Editing a minibinder against an ArnR1-like winged helix protein

We start with a 90-residue minibinder that has no settled place on its target: the model cannot position it with any confidence. The target is an ArnR1-like winged helix-turn-helix domain-containing protein from an unclassified Methanothrix, and our sequence may be just one domain of it.

Target sequence: MSLKRDKLDIICEILQRCVDGATKTSIVYKVNLNFRTVNPYLDLLMARGFLEMVPGSVKFYKTSPKGMKLLDELRSINADLKEIAESELVP

Starting design: SNSYRQAFELADGQKETFKLGDKTATVEVKVKDGYFVVTVTVGSVTEIFNLKDDGKEELKEDSFRLDGKLYSVEVEKEEDEVVILINVVQ

Predicted structure:
């Protein structure tokens, strides 16, 4: 049985990879997915203004200012949750 | 490092040779007769994808078994290039 990353994990990884700009092949390779799975995420993130696409011979994706804000919020939430999950509290 | 998956962005006339698991593999793109012809070789297996050069994006995929392992290939045509993902599926 393989463990599946949730959608928020995937979104966070895509936004992070695209901070300095990335091609689709770079995104797919780094997030360990495939084109069929990644394409809907890219479409959604662009439609909602979290990613910007620079057209060319190969598409180039860059995390927008709105996407940077979402990425920062996701990171903050994840950090808090990890601290809670790793706490050893003995009253 | 992950030698079990590779991804490429190739234009007309470009070719890559690489390791994929314990196999030597190649990917080559040539534009011929209105098609992007993508030839993928992994060891003794050759797969050919024909993607129409019509300005529309097109995704094709296939898989094959070689020496007890399952290989997966995705090929997607964009404007001027083809993006390819190859991996060994466990």
């Amino acid at each position: 049985m393989s463990l599946k990353r949730d959608k928020l994990d995937i979104i966070c990884e895509i936004l992070q990879r695209c901070v300095d700009g990335a091609t689709k092949t770079s995104i797919v390779y780094k997030v360990n997915l495939n084109f069929r799975t990644v394409n809907p995420y890219l479409d959604l993130l662009m439609a909602r203004g979290f990613l910007e696409m620079v057209p060319g011979s190969v598409k180039f994706y860059k995390t927008s200012p709105k996407g940077m804000k979402l990425l920062d919020e996701l990171r903050s939430i994840n950090a808090d949750l990890k601290e809670i999950a790793e706490s050893e509290l003995v009253p | 490092s992950n030698s079990y998956r590779q991804a490429f962005e190739l234009a007309d006339g470009q070719k890559e040779t690489f390791k994929l698991g314990d196999k030597t593999a190649t990917v080559e793109v040539k534009v011929k007769d209105g098609y992007f012809v993508v030839t993928v070789t992994v060891g003794s297996v050759t797969e050919i994808f024909n993607l129409k050069d019509d300005g529309k994006e097109e995704l094709k995929e296939d898989s094959f078994r070689l020496d007890g392992k399952l290989y997966s290939v995705e090929v997607e045509k964009e404007e001027d290039e083809v993006v390819i993902l190859i991996n060994v599926v466990q």

Every structure and binding outcome here is computed from modelled interfaces, and none is measured. Each variant is made by editing the running best, which at first is the starting design.

We begin with E74R, and by the model's reckoning it is a weaker binder than the running best. It reverses a charge on the binder's strand 7, but neither version docks reliably, so contacts cannot tell us why.

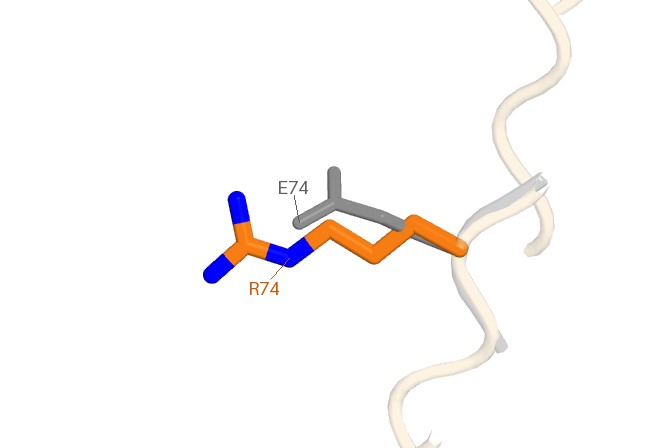
E74R, with the old binder laid onto the new pose, the old side chain gray and the new one orange; target residues, blue in these close-ups, are too distant to be drawn. Here and below, any dashes link polar atoms that lie close in one sampled model; the text follows the consensus of the predictions, so the two can differ.

Next comes E9F+E74Y+V83T, which is predicted to bind less strongly than the running best. Aromatic rings replace acids on strands 1 and 7, and strand 8 gains a hydroxyl. The placement stays uncertain and the loss unexplained.

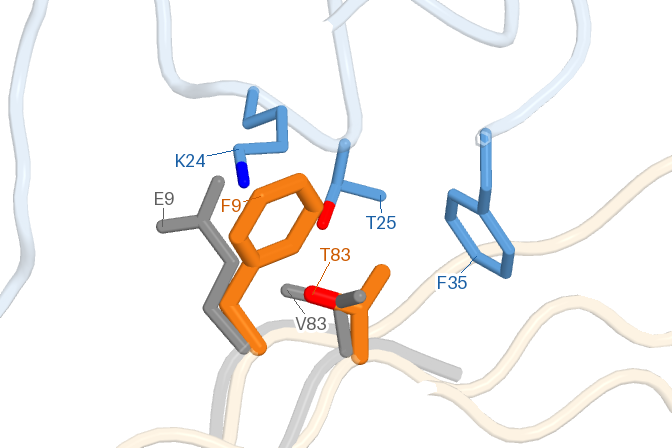
E9F and V83T near target K24, T25 and F35, with the old binder laid onto the new pose.

Here's my read on E9Y: probably a loss in affinity. A ring at position 9, this time on its own, again yields no dependable interface to interpret.

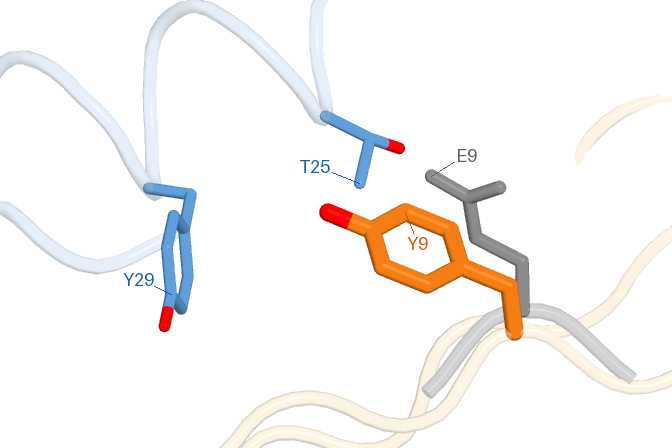
E9Y near target T25 and Y29, with the old binder laid onto the new pose.

Predicted binding after R5N+E74A+E78K is reduced. These edits remove charges from strands 1 and 7 and reverse one in a loop. The binder still does not settle, and we keep the starting design.

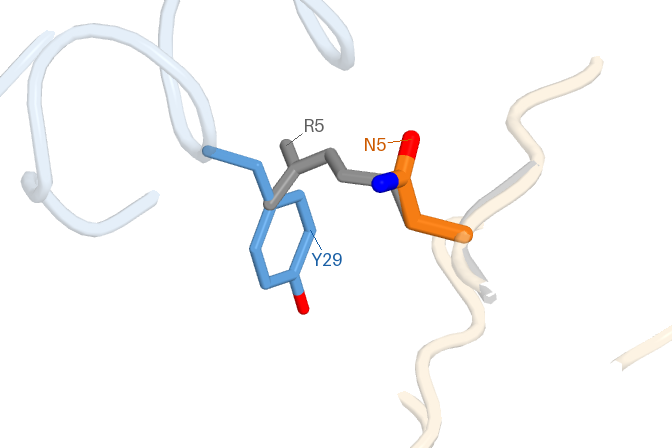
R5N near target Y29, with the old binder laid onto the new pose.

Now V83L, which the model reckons a far stronger binder than the running best. With one extra carbon on strand 8, the design takes up a defined pose, and the leucine nestles against target K24, T25 and F35. My inference is that it reaches a nonpolar patch, formed by the ring and the carbon-rich parts of lysine and threonine, that valine fills less well. We carry V83L forward.

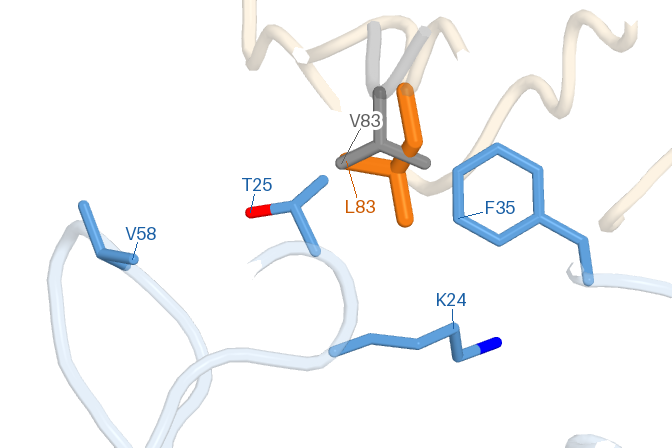
V83L with target K24, T25, F35 and V58.

When A7D+E57W+L85P is assessed, it is predicted to bind far less strongly, and the defined pose disappears. Binder A7 had grazed target T25 and Y29, loop residue E57 had formed a salt bridge with target K59, and L85 had rested against target V28, N34 and F35. Burying an acid, losing a charge pair or disrupting strand 8 with proline could each be responsible.

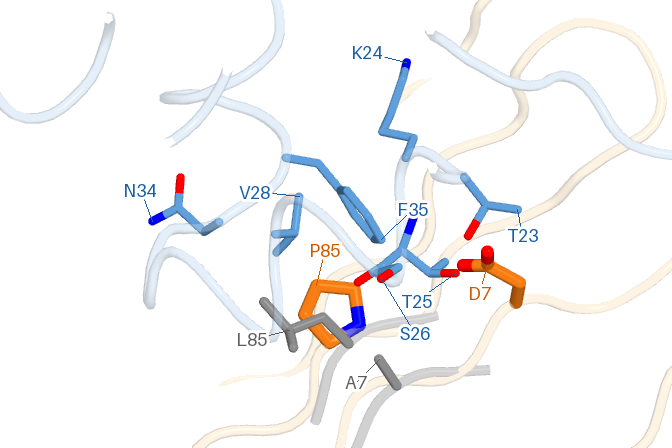
L85P and A7D near target T25, V28, N34 and F35, with the variant laid onto the earlier design's pose.

My read on E61Q+L83H+I84F is probably a large loss in affinity. On strand 6, binder E61 trades its salt bridge with target R36 for a hydrogen bond. Histidine at 83 keeps target F35 but lets go of K24 and T25, while position 84 only brushes F35 either way. Binder E74 also loses its hydrogen bond to the target's R36 backbone. Weaker charge pairing and poorer packing may both contribute.

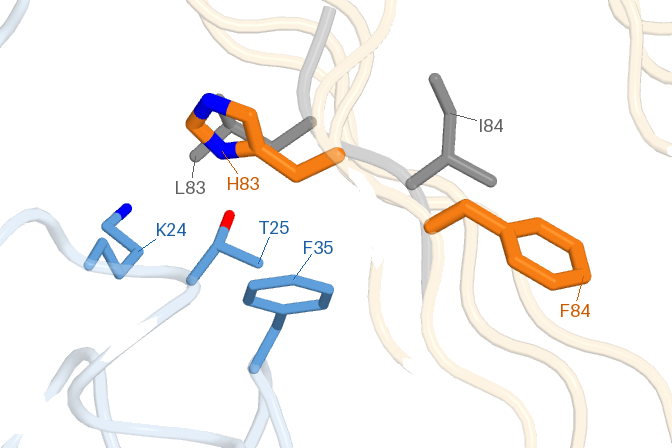
L83H and I84F with target K24, T25 and F35.

Binding after E76M is sharply reduced, in the prediction. This strand 7 glutamate forms a salt bridge with target K24 and a hydrogen bond with target N39. Methionine lies against K24 and F35 but makes neither bond, and binder L59 and L83 lose some packing. Binder E57 picks up K24, apparently without making up the difference.

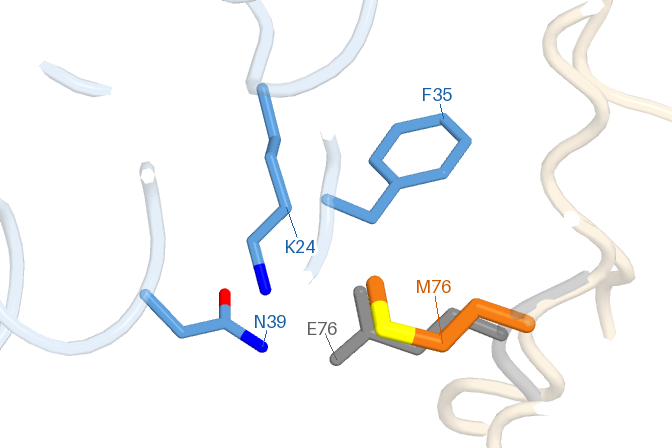
E76M with target K24, F35 and N39.

The model rates N2H+R5Y+E57P a far weaker binder than the running best. Binder position 2, in a loop, leaves target Y29 and only skims N32. Tyrosine at 5 keeps arginine's hydrogen bond to the target's L33 backbone but drops those to V28 and N32. Proline at 57 gives up the salt bridge with target K59. This variant alone cannot apportion the loss.

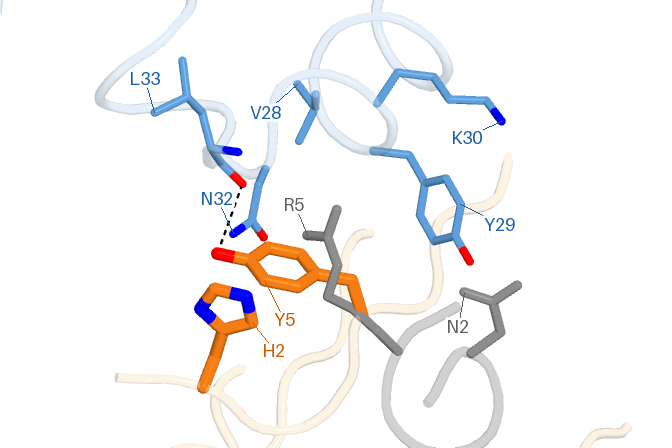
R5Y and N2H with target V28, Y29, N32 and L33.

L59V is expected to bind less strongly. The binder's leucine on strand 6 lies against target F35 and R36, whereas valine only just reaches R36 and N39. The shorter side chain seems to leave this part of the interface underfilled.

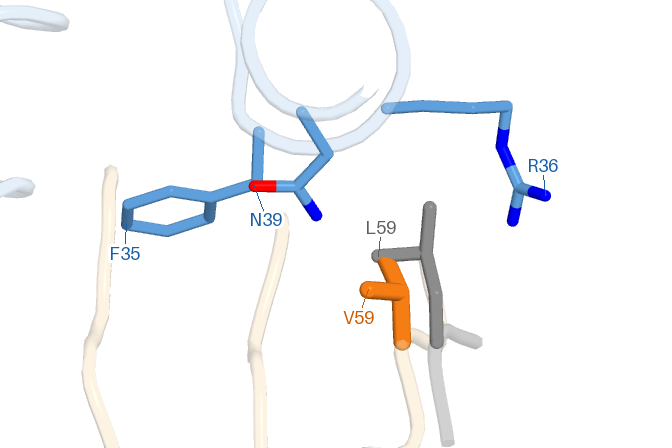
L59V with target F35, R36 and N39.

For R5Y alone, my read is probably no real difference. Tyrosine loses target N32, but here it keeps the hydrogen bonds to the target's V28 and L33 backbone and the contact with Y29. So arginine's charge looks dispensable, and the earlier loss probably involved N2H or E57P. The running best keeps R5.

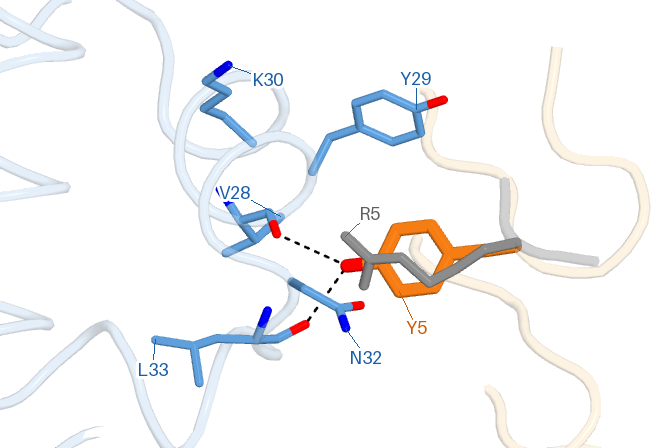
R5Y with target V28, Y29, N32 and L33.

Modelled binding after R5Q+E78Q+L83D is reduced. Glutamine at 5 holds target Y29 and L33 but not V28 or N32. Binder position 78 loses its salt bridge with target K24, and aspartate at 83 loses contact with that lysine while staying against T25 and F35. An acid beside that ring is plausibly costly, though its effect is not isolated.

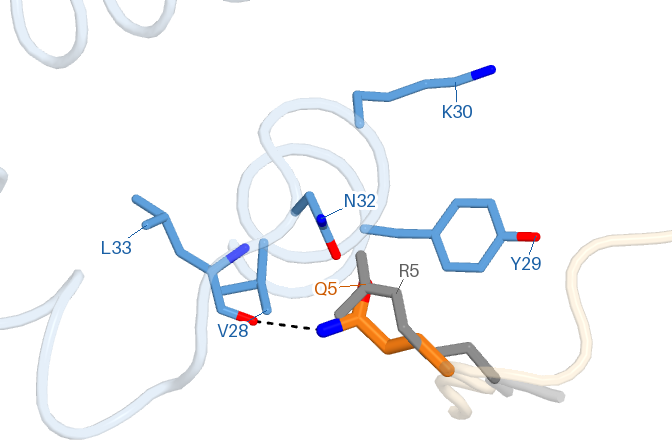
R5Q with target V28, Y29, N32 and L33.

By the model's reckoning, E76I is a far weaker binder. Isoleucine cannot replace the bonds to target K24 and N39, and the design no longer docks reliably. As with methionine, a nonpolar side chain seems ill suited to these polar partners.

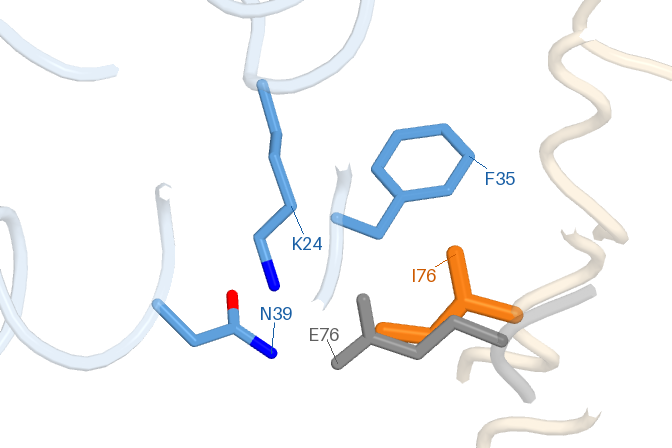
E76I with target K24, F35 and N39.

E81V is predicted to bind more strongly than the running best. The binder's loop glutamate has no lasting target contact, but valine settles against S57 and V58 in a target loop. Nearby, binder E78 exchanges its salt bridge with target K24 for packing against target K59 and a hydrogen bond to its backbone. The new nonpolar contact probably helps secure this edge. E81V joins V83L.

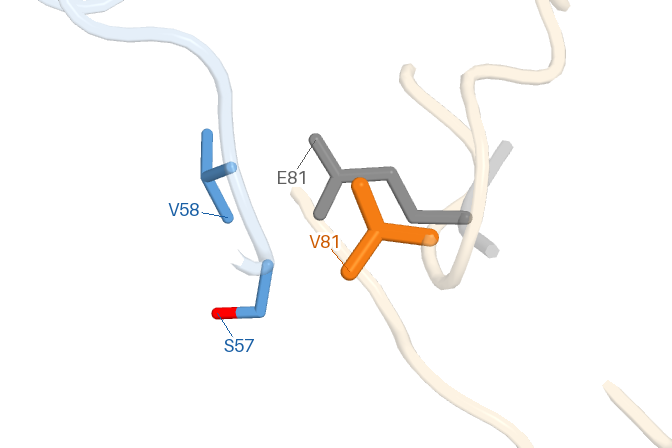
E81V with target S57 and V58.

I read F8V+E57D+E76Q as probably a loss in affinity. Binder position 8 still just grazes target T25, and aspartate at 57 preserves the salt bridge with target K59. Glutamine at 76 keeps the hydrogen bond to target N39 but loses the K24 salt bridge, and binder E78 swings back to K24. The missing charge at 76 is my suspect, though the other edits may share the cost.

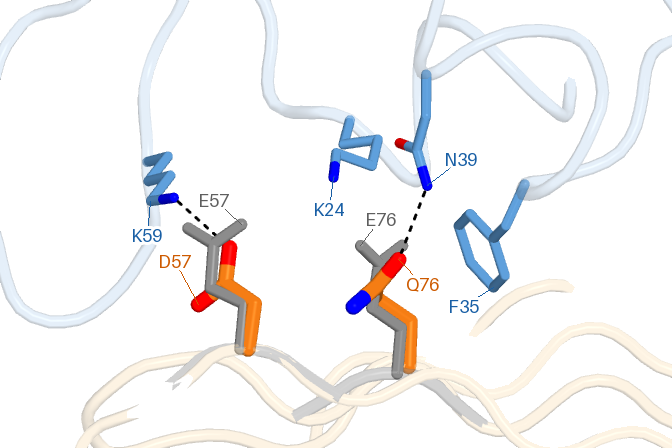
E76Q and E57D with target K24, F35, N39 and K59.

Predicted binding after A7L+D80S+L85S is improved. On strand 1, alanine meets only target Y29, whereas leucine spreads across T25, V28, Y29 and F35. Serine at 85 keeps target F35 but releases N34, and loop position 80 remains in faint contact with target S57. Binder R5 loses its hold on target V28, Y29 and N32. Leucine may be filling a hollow, perhaps with room made by the smaller serine, but no variant separates them. We carry all three forward.

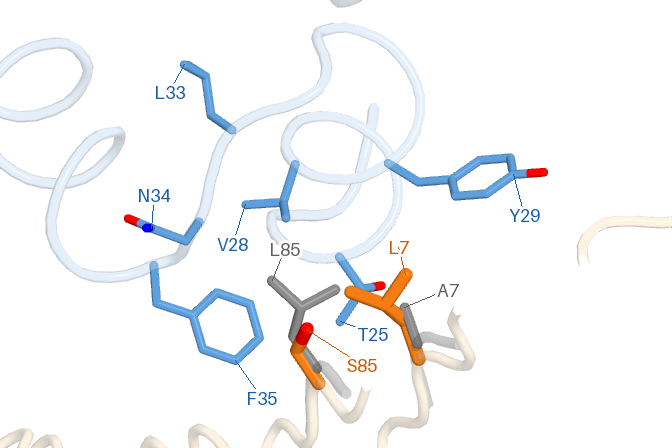
A7L and L85S with target T25, V28, Y29, N34 and F35.

On this background, the model reckons E76M a far weaker binder than the running best. Again, packing against target K24 and F35 replaces the bonds to K24 and N39, and binder E61 and E74 loosen their hold on target R36. Binder E57 and E78 both pair with K24, which suggests that the acid's position matters as well as its charge.

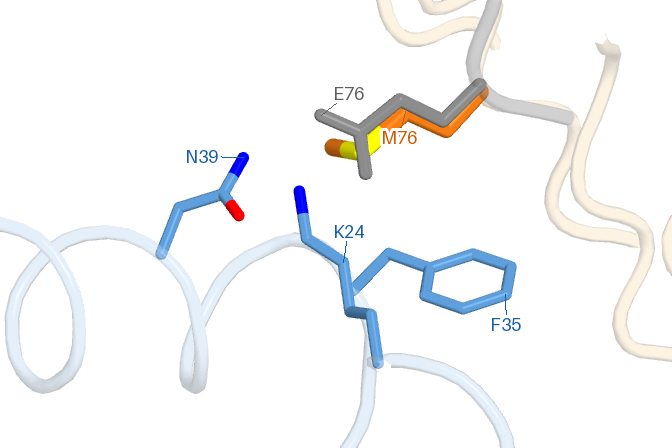
E76M with target K24, F35 and N39.

R5M+L7A+L59V is predicted to bind far less strongly. Methionine at 5 touches target V28 and Y29 but loses the hydrogen bond to the L33 backbone. Alanine at 7 retains only target T25, and valine at 59 keeps F35 but loses R36. Shrinking both leucines probably hollows out the interface, although only L59V has been tested alone.

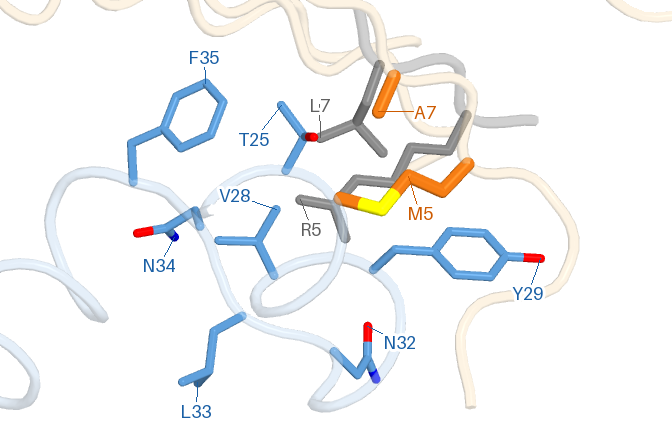
R5M and L7A with target T25, V28, Y29, L33 and F35.

The best design overall is therefore A7L+D80S+E81V+V83L+L85S. It has a confidently modelled interface and is predicted to bind far more strongly than the start.

Final design: SNSYRQLFELADGQKETFKLGDKTATVEVKVKDGYFVVTVTVGSVTEIFNLKDDGKEELKEDSFRLDGKLYSVEVEKEESVVLISINVVQ

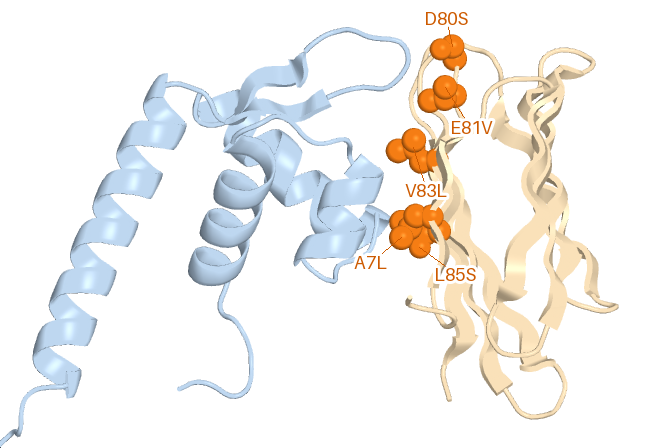
The whole final complex, with the target pale blue, the binder pale orange and side chains that differ from the start as orange spheres.

So what does this target want? The predictions favor a nonpolar center around its helical residue F35, supplied by binder leucines at 7, 59 and 83. L83 has the clearest support and also covers target K24 and T25, while L7 extends to V28 and Y29. At the edge, they favor a small hydrophobic side chain at 81 against target V58.

Around that center, they favor well-placed acids, above all binder E76 between target K24 and N39. Binder E61 pairs with target R36, and binder E57 with target K59. With less direct evidence of their value, binder E9 hydrogen-bonds to target T23 and T25, E74 to the backbone of F35 and R36, and E78 to that of K59. Binder position 5 reaches the target's L33 backbone, and arginine and tyrosine fare alike where they are compared.

The predictions argue against a nonpolar residue at 76 and against valine at 59 or 83. More tentatively, since these edits come in groups, avoid polar residues at 83, an acid at 7, proline at 57 or 85, and removing the charges that face the target's lysines and arginine.